Designing a minibinder against an antibiotic biosynthesis monooxygenase

How can a small helical protein cover a surface where greasy and aromatic side chains lie among charged ones? Burying nonpolar surface is generally favorable, but a polar group taken out of water needs a new partner. This site, on an antibiotic biosynthesis monooxygenase from Actinomycetes, poses that problem across helices, strands and loops. All structures and binding effects here are inferred by computation, not measured.

Target sequence: MLQAQPVGYWGDARLKAGVDAADVEKTMRAVMDIAREEPGYEMYAIYQSPDEIGSYRISERWVTGEDLRKHIENPDLYPYLGRFAETLDFSNAQWVHAVI

Starting binder, 65 residues: MTEEERIRKALAAYIEIHKDYIPILYDDDEDYIKSLARFGQAVNKLSKEETRRIAREVLEEFERQ

The predicted pose of the binder on its target:
Amino acid sequence: MLQAQPVGYWGDARLKAGVDAADVEKTMRAVMDIAREEPGYEMYAIYQSPDEIGSYRISERWVTGEDLRKHIENPDLYPYLGRFAETLDFSNAQWVHAVI
Amino acid sequence: MTEEERIRKALAAYIEIHKDYIPILYDDDEDYIKSLARFGQAVNKLSKEETRRIAREVLEEFERQ
């Protein structure tokens, strides 16, 4: 099963209208802080285009797909994911294999 | 907005965030609906049964895209 293989994530997120970027970025930091302590965590980075404020690119890396499944099911993240659902539009989500 | 409308949007966002992983991480839709319902229950005040029904509906709608 691909659940045992190294995985990466690449996706986009854009602030919904009227949303304060600072509040969302605080939530992003909280999620990254939790993820950093999870089994199989390797990397979590969020980028923003200097030409398009509130448009984010998200990159993650996990040792296995099973580790990623445990991450997305971690109940400590649920309030933050609920906040993301209220404040961001997500698109272009793609998982990738880690080449190195 | 109603509680049901709020949870539908939250579940749709959860699916959108993870959509490419669903067929890889989960054996079938029922396995994934359980995961969706756990998330939905943590972020809403509806009953467990109502949340699971809504999770199934949102996933089915997503799969018709």

Each candidate is compared with the reference, the best design so far, which is initially the starting binder. Mutations always name binder residues.

1. What would you expect if Tyr14Trp/Ile17Val were applied to the binder? Expect stronger binding, probably. In helix 1, Trp14 keeps the hydrogen bond to the backbone of target Ile72, and its larger ring lies against that residue as well as Leu81. Position 17 trades target Tyr9 and Phe90 for Leu81 and Ala85. The pair may fit this nonpolar patch better, though neither mutation is tested alone. Both carry forward.

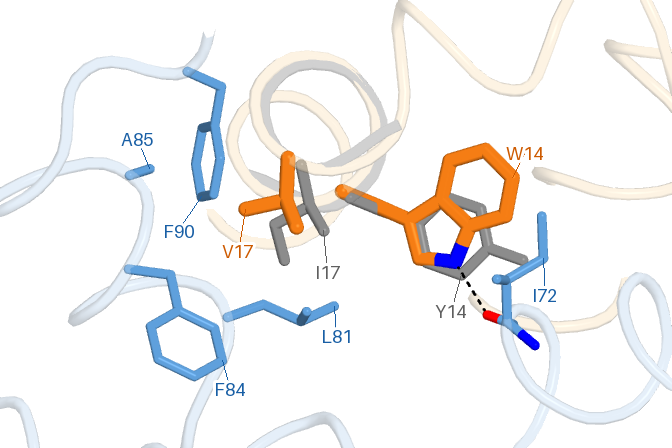
Tyr14Trp/Ile17Val near target Ile72, Leu81 and Ala85, with the old binder laid onto the new pose, old side chains gray, new ones orange and target residues blue. Only one of the repeated predictions is pictured each time, with dashes for its possible hydrogen bonds; the description keeps to bonds found in a majority of the models.

2. Does His18Asn/Asp20Phe/Ala42Lys/Val43Ile improve, impair or maintain predicted binding? It likely improves it. Phe20 keeps the backbone hydrogen bond to target Trp95 and spreads from Ala93 onto Phe90 and Ser91. In helix 2, Lys42 adds a hydrogen bond to the backbone of target Glu73. Asn18 retains target Ile72 but loses Leu81, while Ile43 keeps valine's partners. The added contacts plausibly help, but the credit cannot be divided. All four enter the reference.

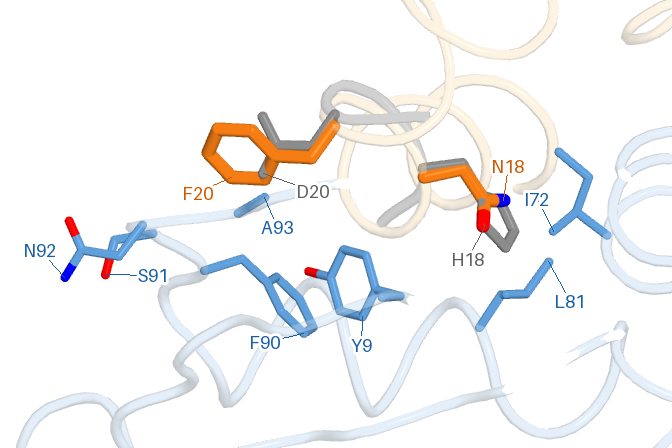
Asp20Phe and His18Asn with target Ile72, Phe90, Ser91 and Ala93.

3. What happens to binding with Phe20Ser/Ile43Asp? It is predicted to get much weaker. Ser20 touches only target Ala93, and Asp43 loses isoleucine's hold on target Pro75 and Tyr78. These polar replacements probably leave nonpolar patches uncovered, so neither is kept.

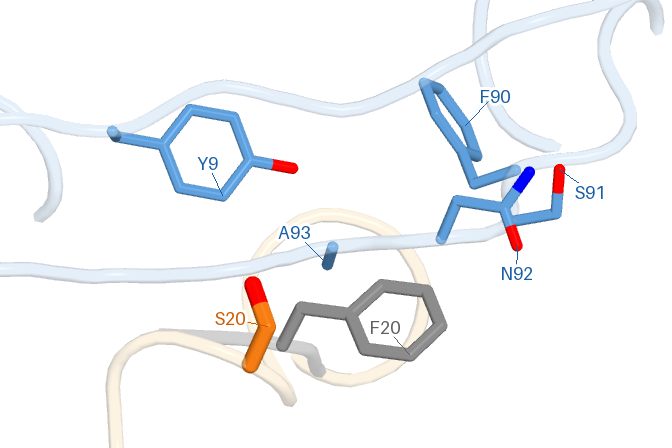
Phe20Ser beside target Phe90, Ser91 and Ala93.

4. Does Tyr21Lys make the binder bind better? No, predicted binding stays about the same. The helix 1 tyrosine nestles among target Tyr9, Leu68, Ile72 and Trp95 and hydrogen-bonds to target Glu60. Lysine keeps the Tyr9 contact and forms a salt bridge with that glutamate, which may offset the lost packing. The reference keeps tyrosine.

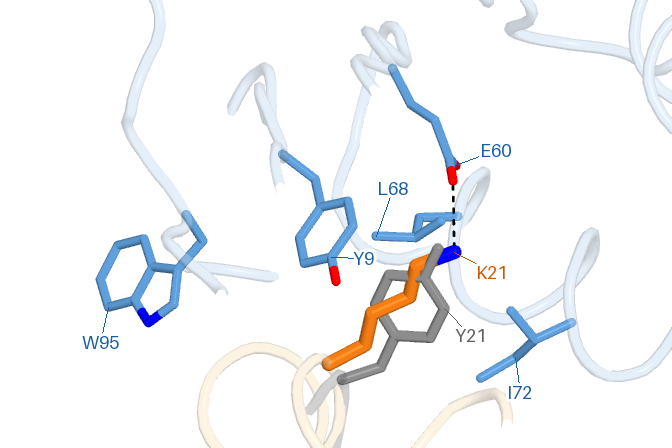
Tyr21Lys among target Tyr9, Glu60, Leu68, Ile72 and Trp95.

5. What would you expect from Glu16Leu/Arg38Tyr? Expect weaker binding, likely. Leu16 meets target Ala85 just as glutamate does. In helix 2, Tyr38 still touches target Glu73 but cannot form arginine's salt bridge. That loss may outweigh relief from the like charge of nearby target Arg69. The reference stands.

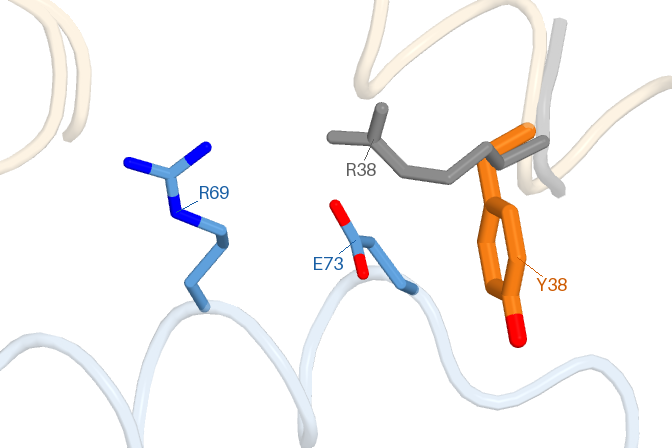
Arg38Tyr beside target Arg69 and Glu73.

6. Would Trp14Val/Asn18Tyr/Phe20Ile/Ile43Met improve, impair or maintain binding? It is predicted to impair it greatly. Val14 loses the backbone hydrogen bond to target Ile72 and only grazes Leu81, although Tyr18 reaches both. Ile20 moves off target Phe90 toward Tyr9 and Gln94, and Met43 loses target Pro75. Removing the large ring at 14 is one plausible cause among several. None is kept.

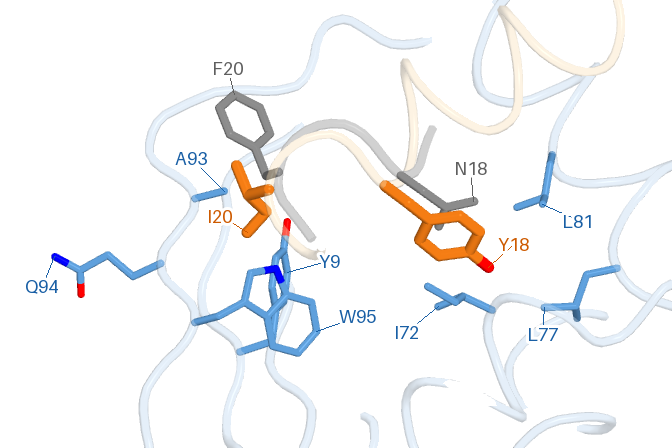
Phe20Ile and Asn18Tyr with target Tyr9, Ile72, Leu81 and Trp95.

7. What happens if we go with Trp14Arg alone? Predicted binding gets weaker. Arginine touches target Glu73 and Leu81 but gives up both the packing and the backbone hydrogen bond at Ile72. A flexible, charged chain seems a poor substitute for a rigid ring that supplies nonpolar surface and a well-placed donor. Trp14 stays.

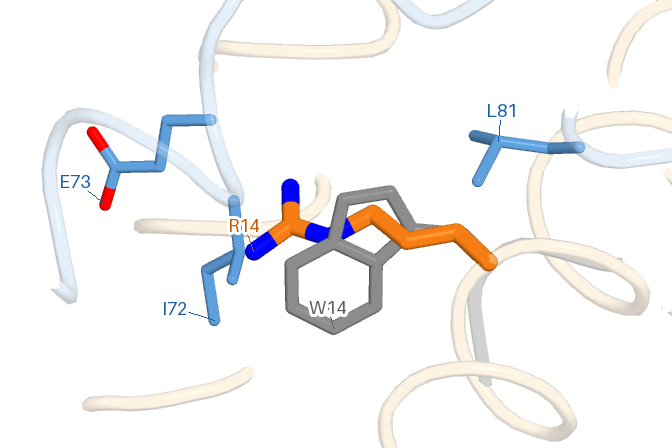
Trp14Arg near target Ile72, Glu73 and Leu81.

8. Does Ala13Ser/Glu16Gln/Tyr21Ala/Tyr26Trp strengthen binding? No, it is predicted to bind worse. Ala21 retains only target Trp95, losing most of tyrosine's packing with no salt bridge in return. Ser13 moves from target Leu81 to Ala85, which Gln16 leaves. In the binder's loop, Trp26 adds target Ile72 and Glu73, apparently too little compensation as the pose shifts and binder Trp14 loses its hydrogen bond. The reference is unchanged.

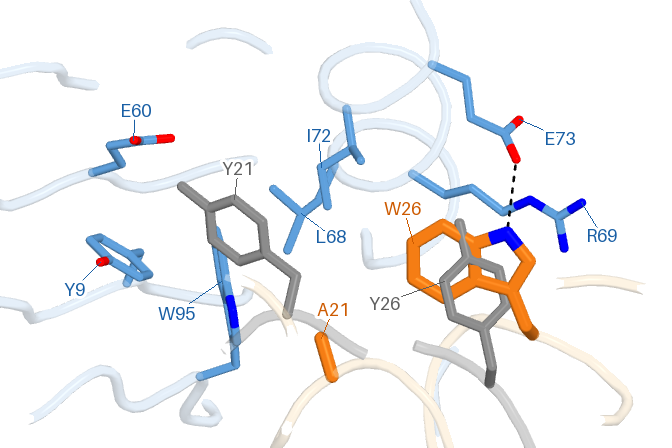
Tyr26Trp and Tyr21Ala with target Glu60, Arg69, Glu73 and Trp95.

9. What would you expect if Ile24Met were applied? Expect roughly unchanged binding. Near the end of helix 1, methionine keeps target Trp95 and exchanges Leu2 for Val7 and Leu68. One set of greasy neighbors appears about as good as the other, and Ile24 remains.

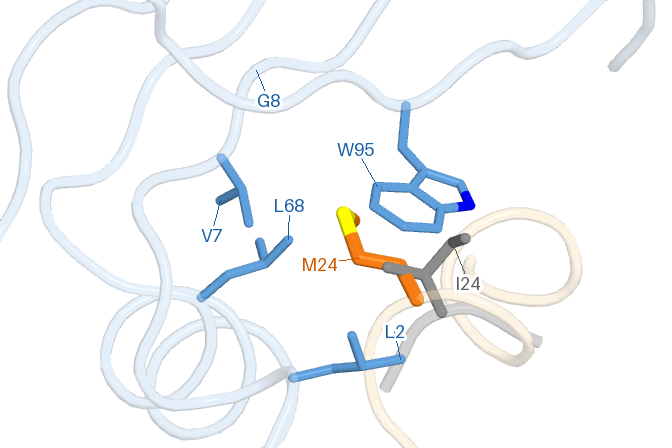
Ile24Met among target Leu2, Val7, Leu68 and Trp95.

10. Does Arg6Tyr/Ala10Leu/Phe39Ile/Lys42Gln improve, impair or maintain modelled binding? It likely impairs it. Tyr6 loses arginine's hydrogen bond to target Tyr78, while Leu10 stays against that ring. Gln42 bonds to it in place of the target's Glu73 backbone. Ile39 lacks phenylalanine's reach to target Asn74, Pro75 and Leu81, so thinner coverage by helix 2 may contribute. None carries forward.

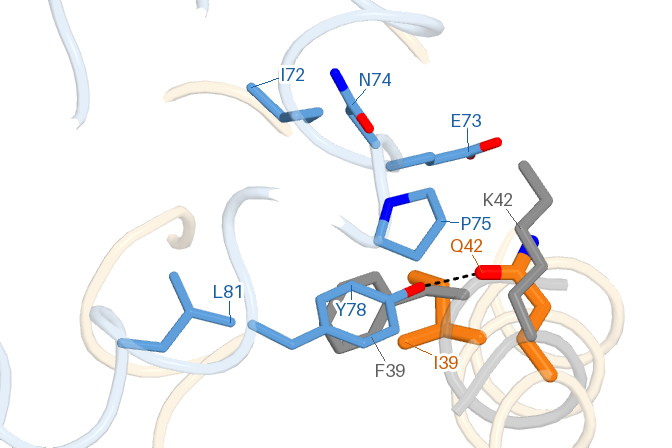
Phe39Ile and Lys42Gln with target Glu73, Pro75, Tyr78 and Leu81.

11. What happens to binding with Phe39Leu/Ile43Val? It weakens in the prediction. Leu39 no longer reaches target Asn74 or Leu81, and Val43 keeps target Tyr78 but loses Pro75. Both replacements are still hydrophobic, which suggests that size and shape also matter on this face of helix 2. The reference stands.

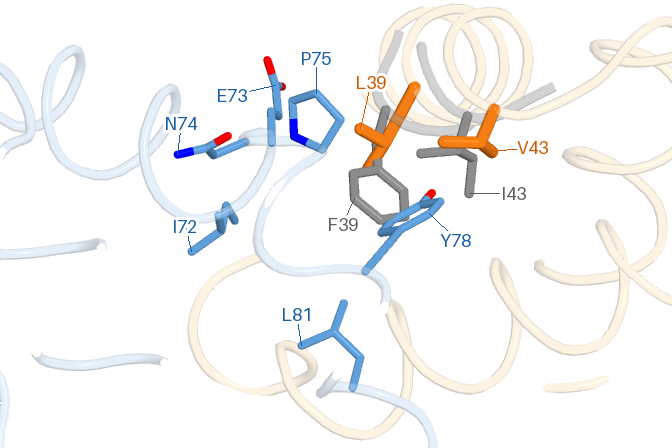
Phe39Leu/Ile43Val facing target Asn74, Pro75, Tyr78 and Leu81.

12. Does Tyr32Ala/Phe39Tyr make the binder bind better? Yes, predicted binding goes up. Tyr39 meets the same target residues as phenylalanine, and position 32 has no lasting contact before or after. Elsewhere, binder Lys9 gains a salt bridge to target Glu86, while binder Lys42 loses its hydrogen bond. Contacts at the mutated sites do not explain the gain. Both mutations join the reference.

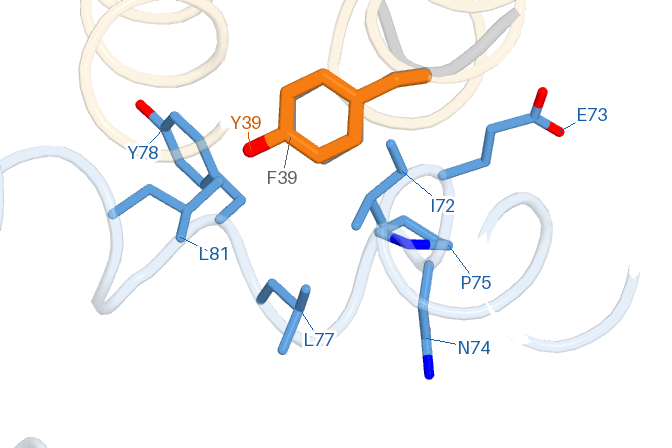
Phe39Tyr beside target Glu73, Asn74, Pro75, Tyr78 and Leu81.

13. What would you expect from Lys9Ala/Ala13Met/Val17Ile/Leu25His? Expect much weaker binding. No reliable pose emerges, so the new contacts are unknown. In the reference, Lys9 pairs with target Glu86, Ala13 and Val17 face target Leu81 and Ala85, and Leu25 rests on the target helix around Leu68. Lost charge pairing, crowding or a buried polar ring could each contribute. All are discarded.

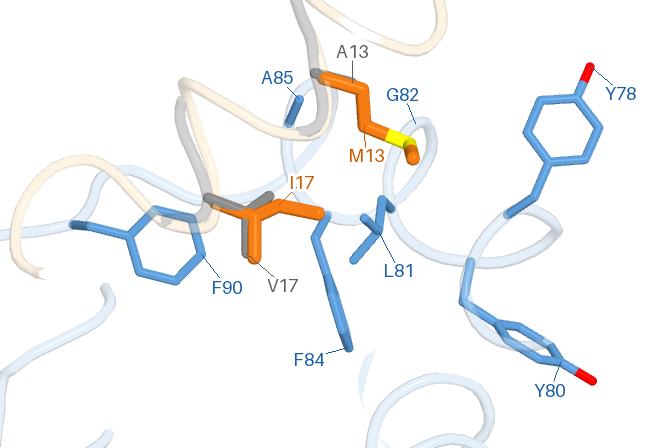
Val17Ile and Ala13Met, laid onto the earlier design's pose, near target Leu81, Ala85 and Phe90.

14. Would Arg6Ser/Glu16Val improve, impair or maintain binding? It is expected to impair it. Ser6 only brushes target Tyr78, losing arginine's hydrogen bond, while Val16 still meets target Ala85. The missing bond is a plausible cause, although removing the charge at 16 may also matter. Neither is kept.

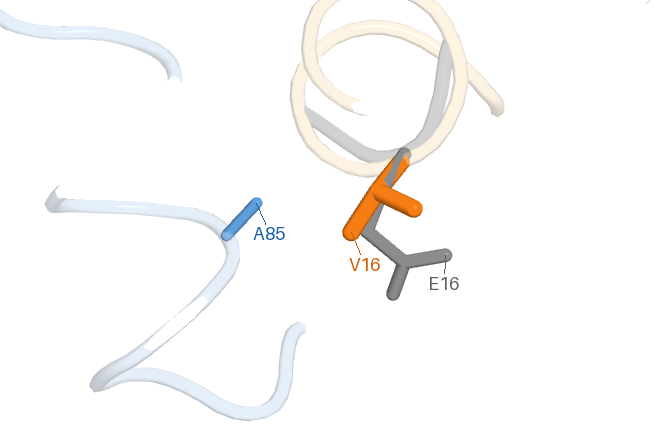
Glu16Val next to target Ala85.

15. What happens if we go with Leu25Phe/Tyr39Asn? Computed binding gets far weaker. Asn39 retains only target Glu73, leaving Asn74, Pro75, Tyr78 and Leu81. Phe25 keeps target Leu68, Arg69 and Ile72 but loses Gly65. Losing the ring at 39 probably costs much, though extra bulk at 25 may share the blame. The reference stands.

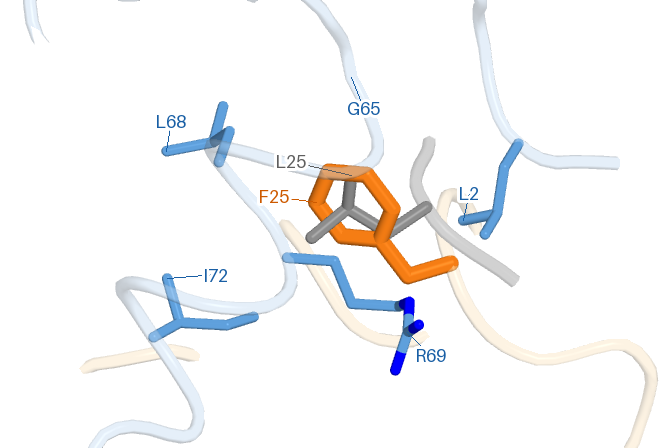
Leu25Phe with target Gly65, Leu68, Arg69 and Ile72.

16. Does Ser35Ala strengthen binding? Yes, it is predicted to. This helix 2 position gives up its hydrogen bond to target Glu73 but stays in contact. Binder Tyr26 now bonds to that glutamate and leans on target Ile72. Removing the serine hydroxyl may let the loop tyrosine settle more favorably. Ala35 enters the reference.

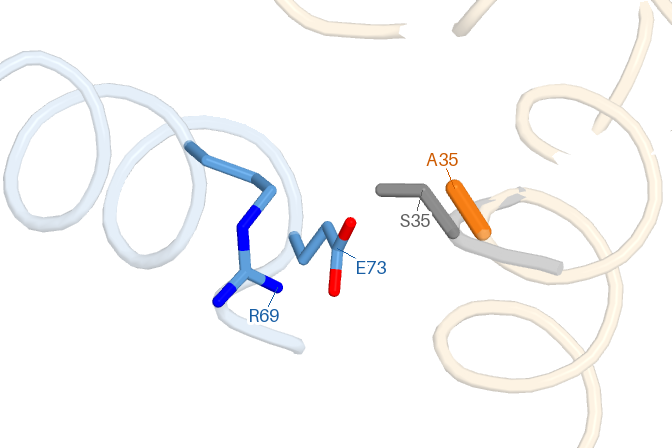
Ser35Ala beside target Arg69 and Glu73.

17. What would you expect if Glu60Ala/Glu63Arg were applied to the binder? Expect far weaker binding. Both positions lie in helix 3 and make no persistent target contact before or after. Elsewhere, binder Arg6 and Ala10 lose target Tyr78 while other contacts appear. The contacts do not explain so large a drop, though altered charge or helix stability might. Both glutamates stay.

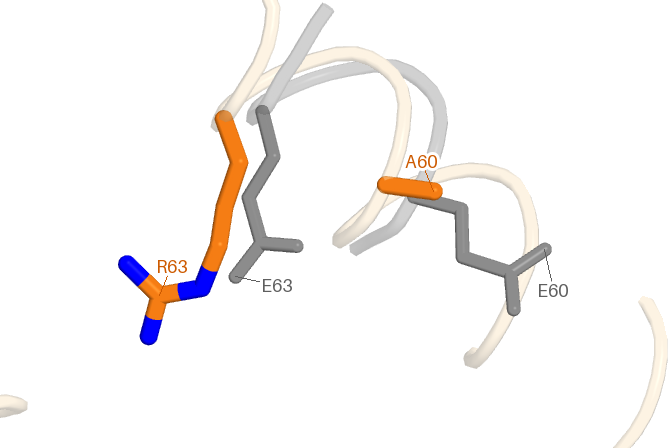
Binder mutations Glu60Ala/Glu63Arg, with no target residue close enough to draw.

18. Does Tyr21Lys/Thr51Val improve, impair or maintain predicted binding? It likely impairs it greatly. Lys21 again trades most of the ring's packing for a salt bridge with target Glu60, and position 51 in helix 3 stays out of contact. Tyr21Lys alone is neutral in candidate 4, so Thr51Val, the changed reference or their interplay with lysine may be responsible. The contacts cannot say which. Neither is kept.

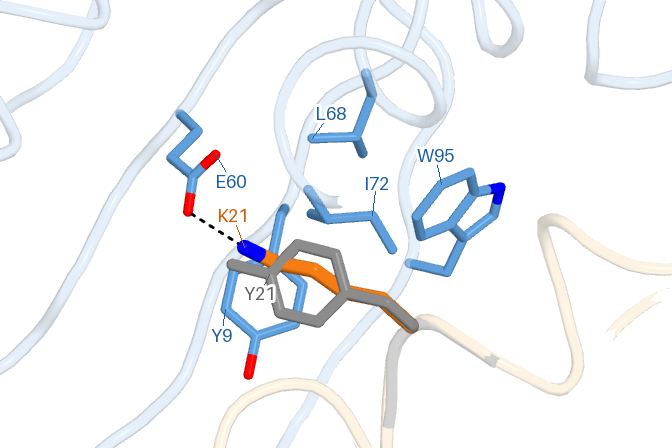
Tyr21Lys with target Tyr9, Glu60, Leu68, Ile72 and Trp95.

19. What happens to binding with Ile24Gly? It is predicted to get weaker. Glycine scarcely reaches target Leu2 and Trp95, both covered by isoleucine, and binder Phe20 loses its backbone hydrogen bond to that tryptophan. Since methionine is tolerated, the position seems to need nonpolar bulk, and glycine may also loosen the helix. Ile24 stays.

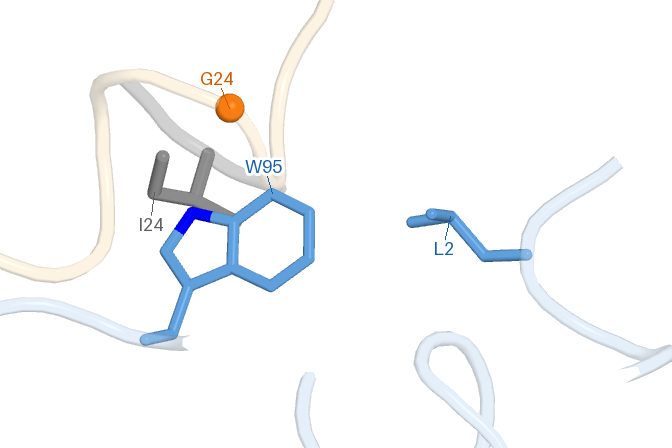
Ile24Gly near target Leu2 and Trp95.

The best design is candidate 16, predicted to bind far better than the start, with a confidently modelled interface. It carries Tyr14Trp/Ile17Val/His18Asn/Asp20Phe/Tyr32Ala/Ser35Ala/Phe39Tyr/Ala42Lys/Val43Ile.

Final sequence: MTEEERIRKALAAWIEVNKFYIPILYDDDEDAIKALARYGQKINKLSKEETRRIAREVLEEFERQ

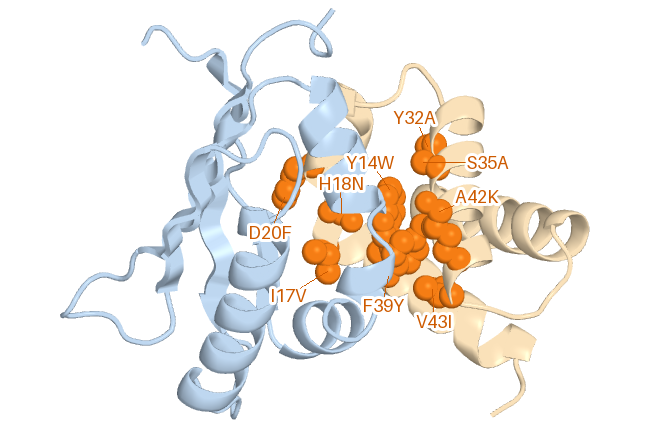
The final complex, with the target pale blue, the binder pale orange and side chains that differ from the start as orange spheres.

Against this target, the predictions favor a broad nonpolar face built from two binder helices. On helix 1, they favor tryptophan at 14 against target Ile72 and Leu81, valine at 17 and phenylalanine at 20 around target Phe90, isoleucine or methionine at 24 over target Trp95, and leucine at 25 by target Leu68. Tyrosine at 21 combines packing with a bond to target Glu60, and lysine is a less dependable alternative. On helix 2, they favor alanine at 35, with an aromatic ring at 39 and isoleucine at 43 covering target Pro75 and Tyr78.

The favored polar contacts join binder Arg6 to target Tyr78, binder Lys9 to target Glu86, and binder Tyr26 and Arg38 to target Glu73. The predictions disfavor arginine at 14, glycine at 24, and combinations that shrink the side chains at 14, 20, 39 or 43. They also caution against assuming that helix 3 can be changed freely. Only positions 14, 21, 24 and 35 are tested singly, so the other preferences are less certain.